Side-chain recognition between a minibinder and PqqD

The surface covered by this binder on coenzyme PQQ synthesis protein D (PqqD) comprised a small β-sheet, its connecting loops and parts of the neighbouring helices. It offered a strand edge for backbone pairing, a largely nonpolar sheet face, and a hydrophobic patch where sheet met helix. All structures and changes in binding reported here were computed, and none was measured.

Target sequence: MTVKLRKGIAVTTTEYGGVLLDEKDGSYWQLNDTSIIVVETLAAGQTPEAAVERIVAEFDVERAEAEADVAQLTQQLVEAKILRP

Starting minibinder, 93 residues: SEEEAKKIIKEIAKEVAKALKEIDPGAVEDIEEWAEELEETFIEAYLKFKKEYAKGPKMFFIPVDIPDFEKLPLEIKRLIEEALLEVAKLAEN

In the starting complex, binder residues Phe60, Ile62 and Val64 paired through their backbones with target Asn32, Gln30 and Tyr28. The binder's Met59 and Phe61 reached toward the target helices, while its third helix lay across the sheet. This design served as the first running best, and each candidate was made from whichever design then held that place.

1. The modeled complex suggested that A88Q, versus the starting design, greatly tightened binding. In the binder's third helix, Ala88 had only grazed target Gln30, whereas glutamine formed a hydrogen bond with it. The longer amide probably supplied a polar partner that a methyl group could not, although contacts also shifted elsewhere, including a new bond from the backbone of binder Lys58 to target Thr34. The mutation was carried forward.

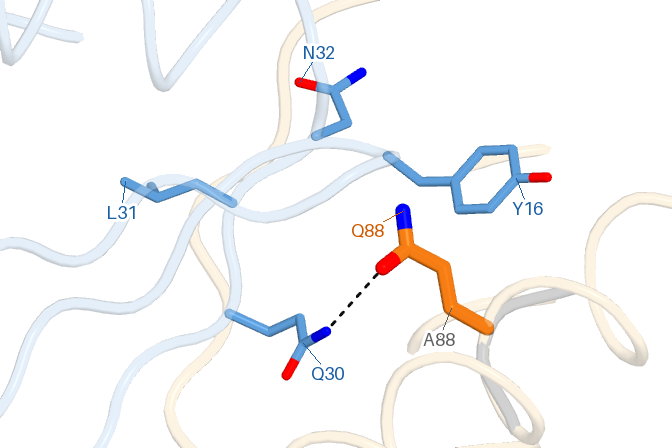
A88Q beside target Tyr16, Gln30, Leu31 and Asn32, with the old binder laid onto the new pose, the old side chain gray, the new one orange and target residues blue. Each close-up shows one of several predicted models, with close polar atoms joined by dashes; only those that persist from model to model count as bonds in the text.

2. Predicted binding strength for the F60Y and I62L variant was far lower than for the running best. Both positions lay in the binder's strand and kept their backbone hydrogen bonds. Phe60 had rested against target Gln30, Leu31 and Asn32, but tyrosine retained that packing only with Asn32. The added hydroxyl may have fitted poorly, or the strand may have missed β-branched isoleucine; the two effects were not separated. Neither mutation was kept.

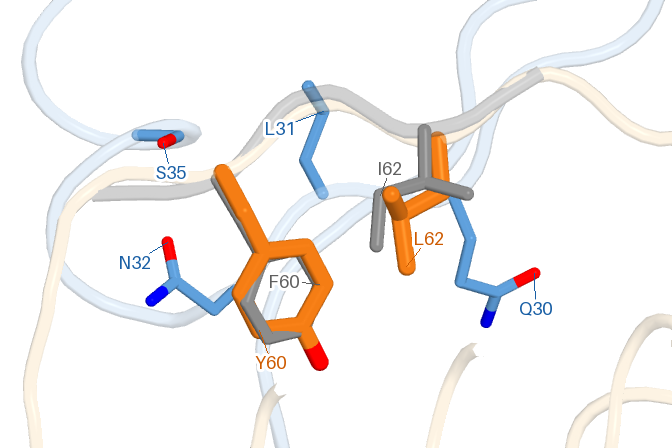
F60Y and I62L with target Gln30, Leu31, Asn32 and Ser35.

3. L85A in the binder was expected to raise affinity for the target. Leu85, in the third helix, had leaned on target Tyr16, while alanine made only glancing contact with Tyr16 and Gln30. Reduced contact did not by itself explain the gain, though leucine's shape may have hindered the seating of the helix. This candidate became the running best.

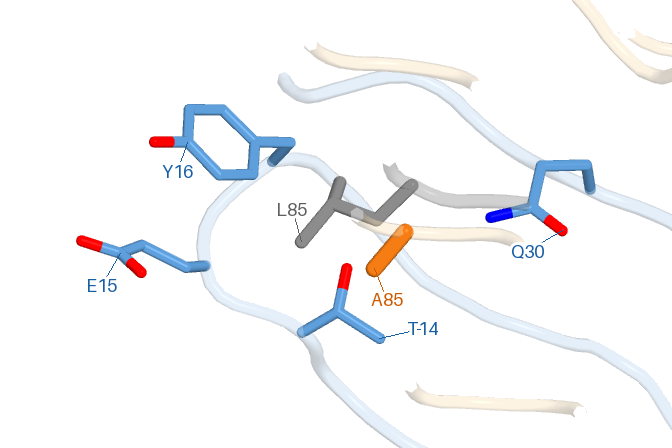
L85A near target Thr14, Glu15, Tyr16 and Gln30.

4. Computed affinity following M59A and F69G, both in binder loops, turned out higher. Met59 had reached among target Thr34, Val38, Ile55, Asp69, Val70 and Leu73; alanine sat against Thr34 and Ser35 and bonded through its backbone to Asp69. Binder Phe69 had covered target Leu21 and Tyr28, whereas glycine merely brushed Asp25 and Gly26. The pose shifted, bringing binder Tyr53 against target Tyr16 and Asn32 and into a hydrogen bond with Asp33. Removing bulk plausibly allowed a better overall fit, and both mutations were kept.

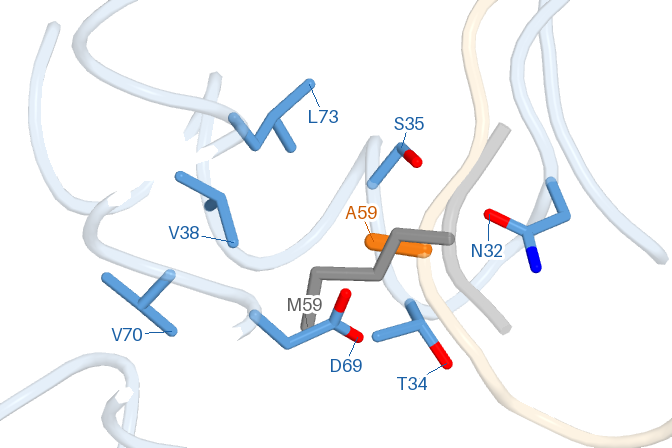
M59A among target Thr34, Ser35, Val38, Asp69, Val70 and Leu73.

5. The modeled complex suggested that F61I left binding essentially unchanged from the running best. From the binder's strand, isoleucine preserved the ring's contacts with target Trp29, Leu31, Leu73 and Gln76 but no longer reached Leu77, Ala80 or Ile82. A smaller hydrophobic group apparently sufficed for this patch. The mutation was not adopted from this candidate.

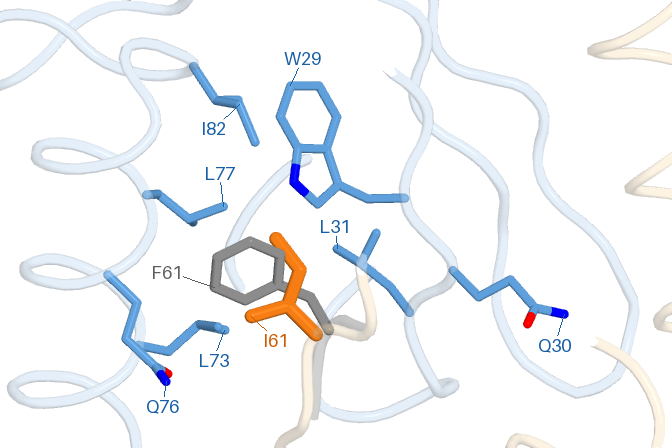
F61I facing target Trp29, Leu31, Leu73, Gln76, Leu77 and Ile82.

6. Binding strength for the F49R and F60H variant seemed lower in the prediction than for the running best. In the binder's second helix, Phe49 had lain against target Gln30, while arginine bonded to the backbone of target Tyr16. Binder His60 kept the strand's hydrogen bonds but lost contact with target Leu31, and binder Tyr53 parted from target Asn32 and Asp33. Either exchange of a nonpolar ring for a polar group could have been responsible. Both were discarded.

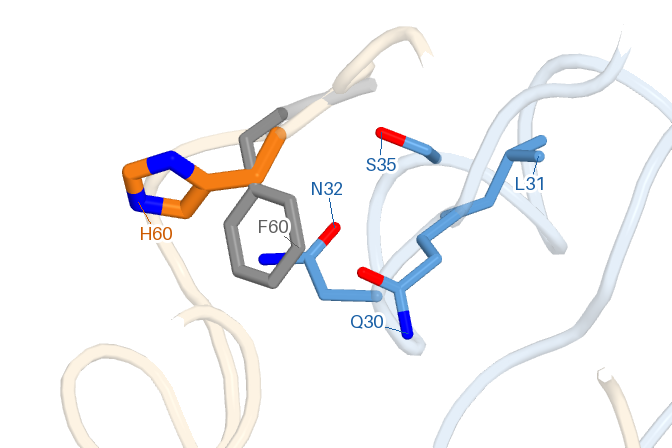
F60H with target Gln30, Leu31, Asn32 and Ser35.

7. A59M in the binder was expected to lower affinity. Restoring methionine to this loop recovered contacts with target Val38, Ile55, Val70 and Leu73, but target Asp69 lost both its hydrogen bond to the binder backbone and its salt bridge with binder Lys58. Close polar contact therefore appeared to be worth more here than hydrophobic reach. Alanine stayed, now supported by a comparison at this position alone.

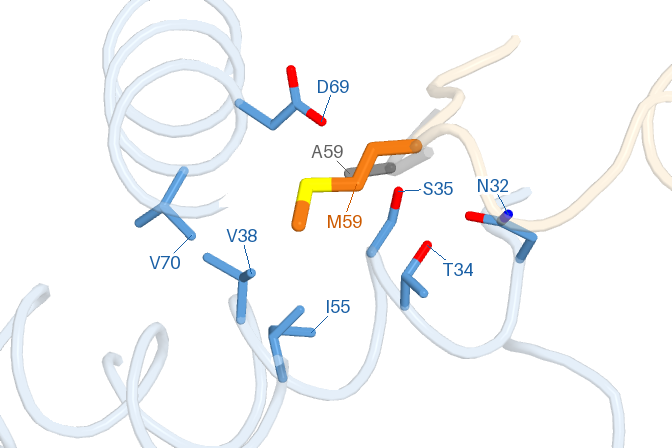
A59M among target Thr34, Ser35, Val38, Ile55, Asp69 and Val70.

8. Predicted affinity following V64W turned out much lower. Just beyond the binder's strand, valine had fitted against target Tyr28 and Gln30. Tryptophan kept the backbone pairing and added a hydrogen bond to Gln30, but gave up the packing with Tyr28, while binder Pro63 lost target Trp29. The indole was probably too bulky for this site, despite new contacts elsewhere. Valine was retained.

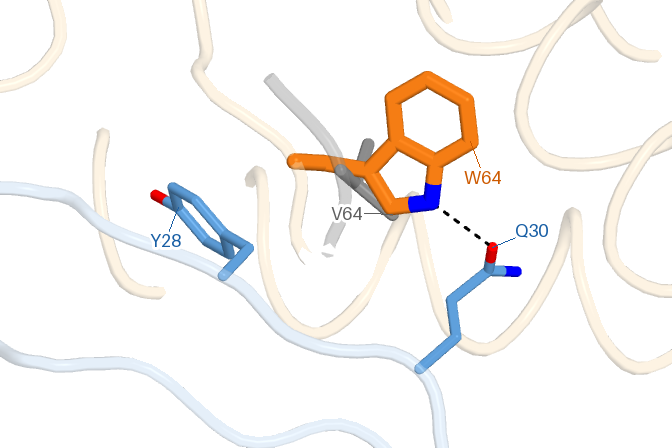
V64W beside target Tyr28 and Gln30.

9. The modeled complex suggested that A45V, versus the running best, loosened binding. Ala45, in the binder's second helix, had scarcely met target Gln30; with valine, the backbone formed a hydrogen bond to it. Several other contacts appeared, while binder Tyr53 lost its hold on target Asn32 and Asp33. The branched side chain may have disturbed the helix, but the contacts gave no clear cause. The mutation was dropped.

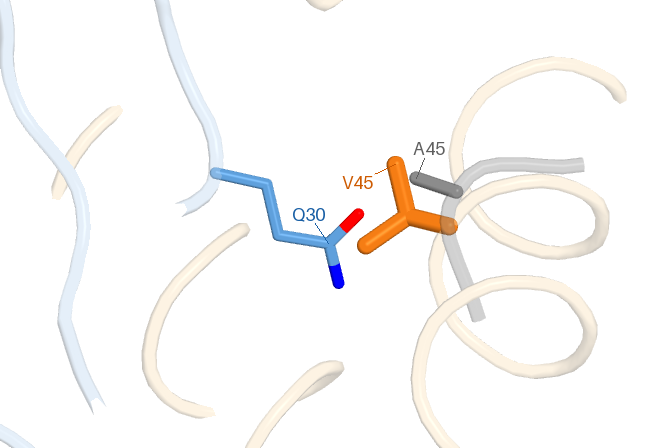
A45V beside target Gln30.

10. Computed binding strength for the I76M and A85I variant seemed level with the running best. Both sites lay in the binder's third helix, where residue 76 remained at the fringe of target Tyr28. Isoleucine at 85 turned faint contacts with target Thr12 and Val19 into firm ones, while binder Glu81 lost its packing with Thr12, so gains and losses may have cancelled. Position 85 could evidently hold a larger residue in this setting. Neither mutation was kept.

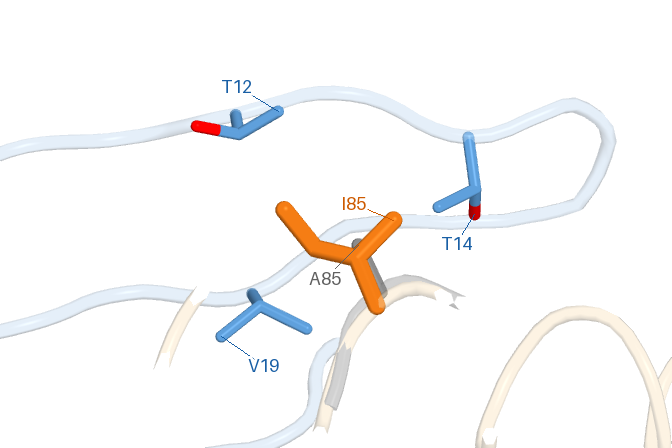
A85I over target Thr12, Thr14 and Val19.

11. L84I in the binder was expected to leave affinity intact. Like leucine, isoleucine at this third-helix position lay on target Val19 and Tyr28, and it also reached Gln30. The sheet face seemed to accept either branching pattern in a nonpolar side chain of this size. Leucine remained.

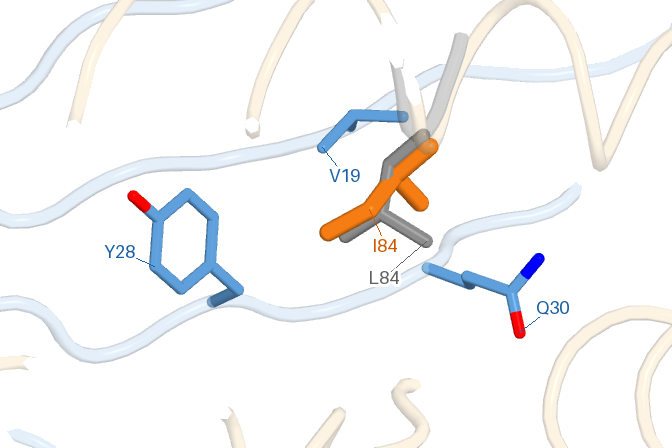
L84I over target Val19, Tyr28 and Gln30.

12. Modeled affinity following F61I and E92A turned out higher. Binder Ile61 again met target Trp29, Leu31, Leu73 and Gln76. At the end of the binder's third helix, Glu92 had bonded to target Thr14 and the Tyr16 backbone, but had also sat close to the like charge of target Glu15; alanine simply rested on Tyr16. Since F61I alone had been neutral, the gain most likely came from E92A, perhaps through relief of repulsion. Both mutations were carried forward.

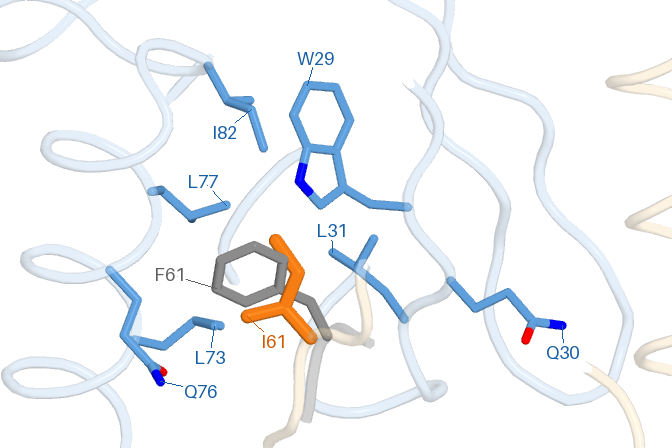
F61I with target Trp29, Gln30, Leu31, Leu73 and Gln76.

13. The modeled complex suggested that G56D with L74M loosened binding relative to the running best. Gly56, in a binder loop, had skimmed target Asn32, and aspartate found no lasting partner. In the third helix, methionine lay against target Glu23 as leucine had. These contacts did not explain the loss, although the loop may have needed glycine's backbone freedom. The pair was set aside.

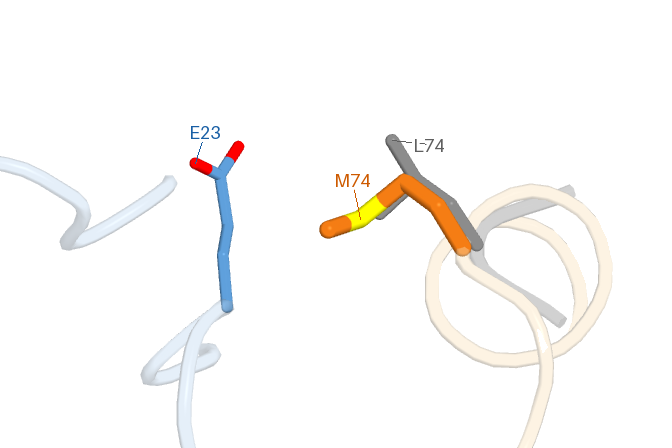
L74M beside target Glu23.

14. Predicted binding strength for the K89E variant was about level with the running best. Lysine and glutamate at this third-helix position both lay along target Thr14 and Tyr16. Tolerance of the charge reversal implied that the contact depended mainly on the aliphatic stem common to both. Lysine was retained.

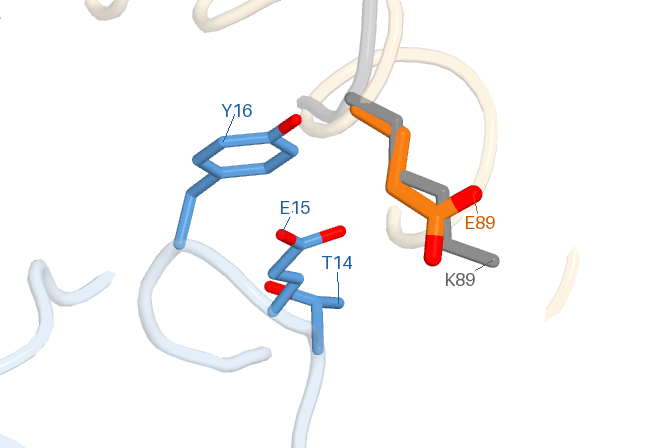
K89E near target Thr14, Glu15 and Tyr16.

15. Y53H in the binder was expected to leave affinity much as it was. From the second helix, tyrosine had contacted target Tyr16 and Asn32 and bonded to Asp33, whereas histidine kept only a light touch on Tyr16. Those interactions thus seemed dispensable, which made their loss a doubtful explanation for candidates 6 and 9. The running best stood.

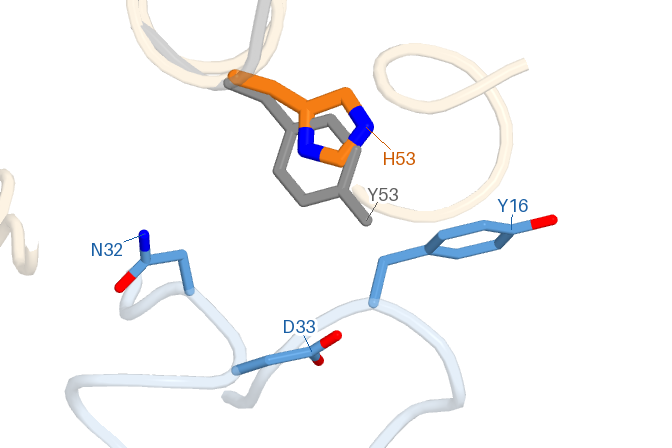
Y53H near target Tyr16, Asn32 and Asp33.

16. Computed affinity following R78N turned out practically unchanged. Arg78, in the binder's third helix, had formed a salt bridge with target Glu23, while the shorter asparagine hardly reached Glu23 or Leu21. The ion pair probably contributed little, as is common where water competes for both charges. Arginine stayed.

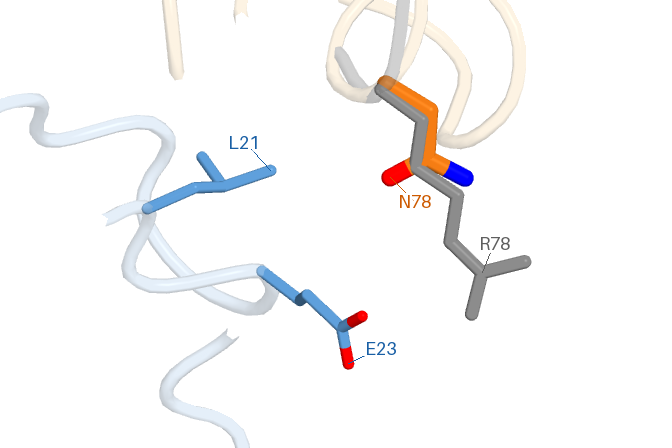
R78N near target Leu21 and Glu23.

17. The modeled complex suggested that I80V did not appreciably change binding versus the running best. Both side chains met target Tyr28 from the third helix, and binder Leu84 gained a contact with target Gln30. Isoleucine's extra carbon appeared unnecessary for covering the ring. The mutation was not taken up.

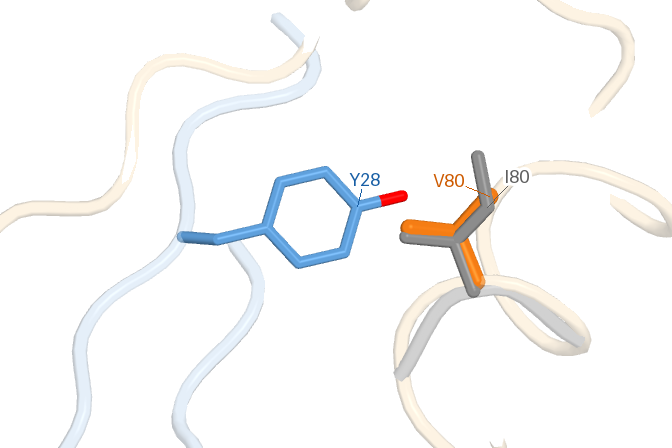
I80V beside target Tyr28.

18. Predicted binding strength for the Y53F and E70R variant seemed level with the running best. Binder Phe53 stayed against target Tyr16 and Asn32 but, lacking the hydroxyl, lost the bond to Asp33. In a binder loop, Arg70 kept glutamate's backbone pairing and packing with target Asp25 and added a salt bridge to it. The two effects may have been small or may have offset each other. Neither mutation was kept.

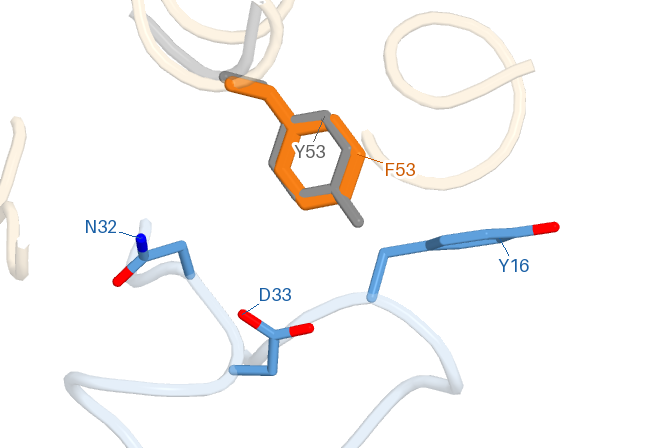
Y53F near target Tyr16, Asn32 and Asp33.

The best design overall was candidate 12, which carried M59A, F61I, F69G, L85A, A88Q and E92A. It was predicted to bind far better than the starting design, and its interface was modeled with confidence.

Final sequence: SEEEAKKIIKEIAKEVAKALKEIDPGAVEDIEEWAEELEETFIEAYLKFKKEYAKGPKAFIIPVDIPDGEKLPLEIKRLIEEALAEVQKLAAN

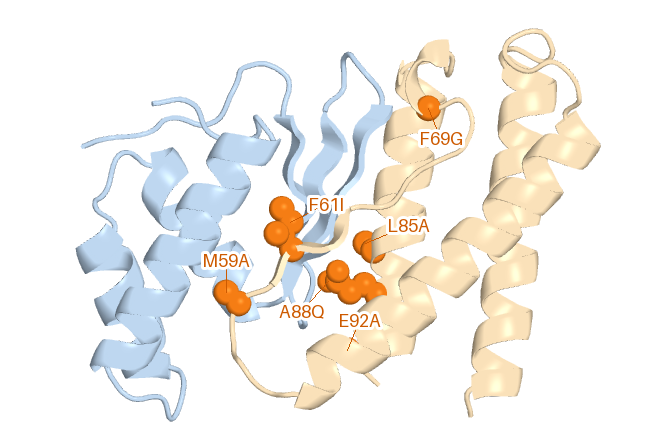
The whole final complex, with the target pale blue, the binder pale orange and the side chains that differ from the start as orange spheres.

The predictions favored a binder whose backbone at positions 60, 62 and 64 hydrogen-bonded along the target strand from Tyr28 to Asn32. Binder Phe60, Ile62 and a compact Val64 suited this stretch, and either phenylalanine or isoleucine at 61 served the patch around target Trp29 and Leu73. Alanine was preferred to methionine at binder position 59, where it went with polar contacts to target Asp69; binder Gly69 accompanied it but was never assessed alone. In the third helix, the models favored a hydrogen-bonding glutamine at 88, which in the final pose engaged target Thr14 and the Gly18 backbone, and uncharged alanine at 92. Alanine outperformed leucine at 85, though isoleucine was tolerated in a later setting. The aliphatic residues tried at binder positions 80 and 84 all covered target Tyr28, and positions 53, 78 and 89 accepted changes in chemistry.

The predictions argued against tryptophan at binder position 64, valine at 45 and, by inference, an acid near target Glu15. They also disfavored the pairs that put a more polar ring at 60 or aspartate at 56, although the partner mutations may have shared the blame. Overall, they rewarded side chains that preserved the backbone fit and met nearby polar groups more consistently than those that merely covered more of the target.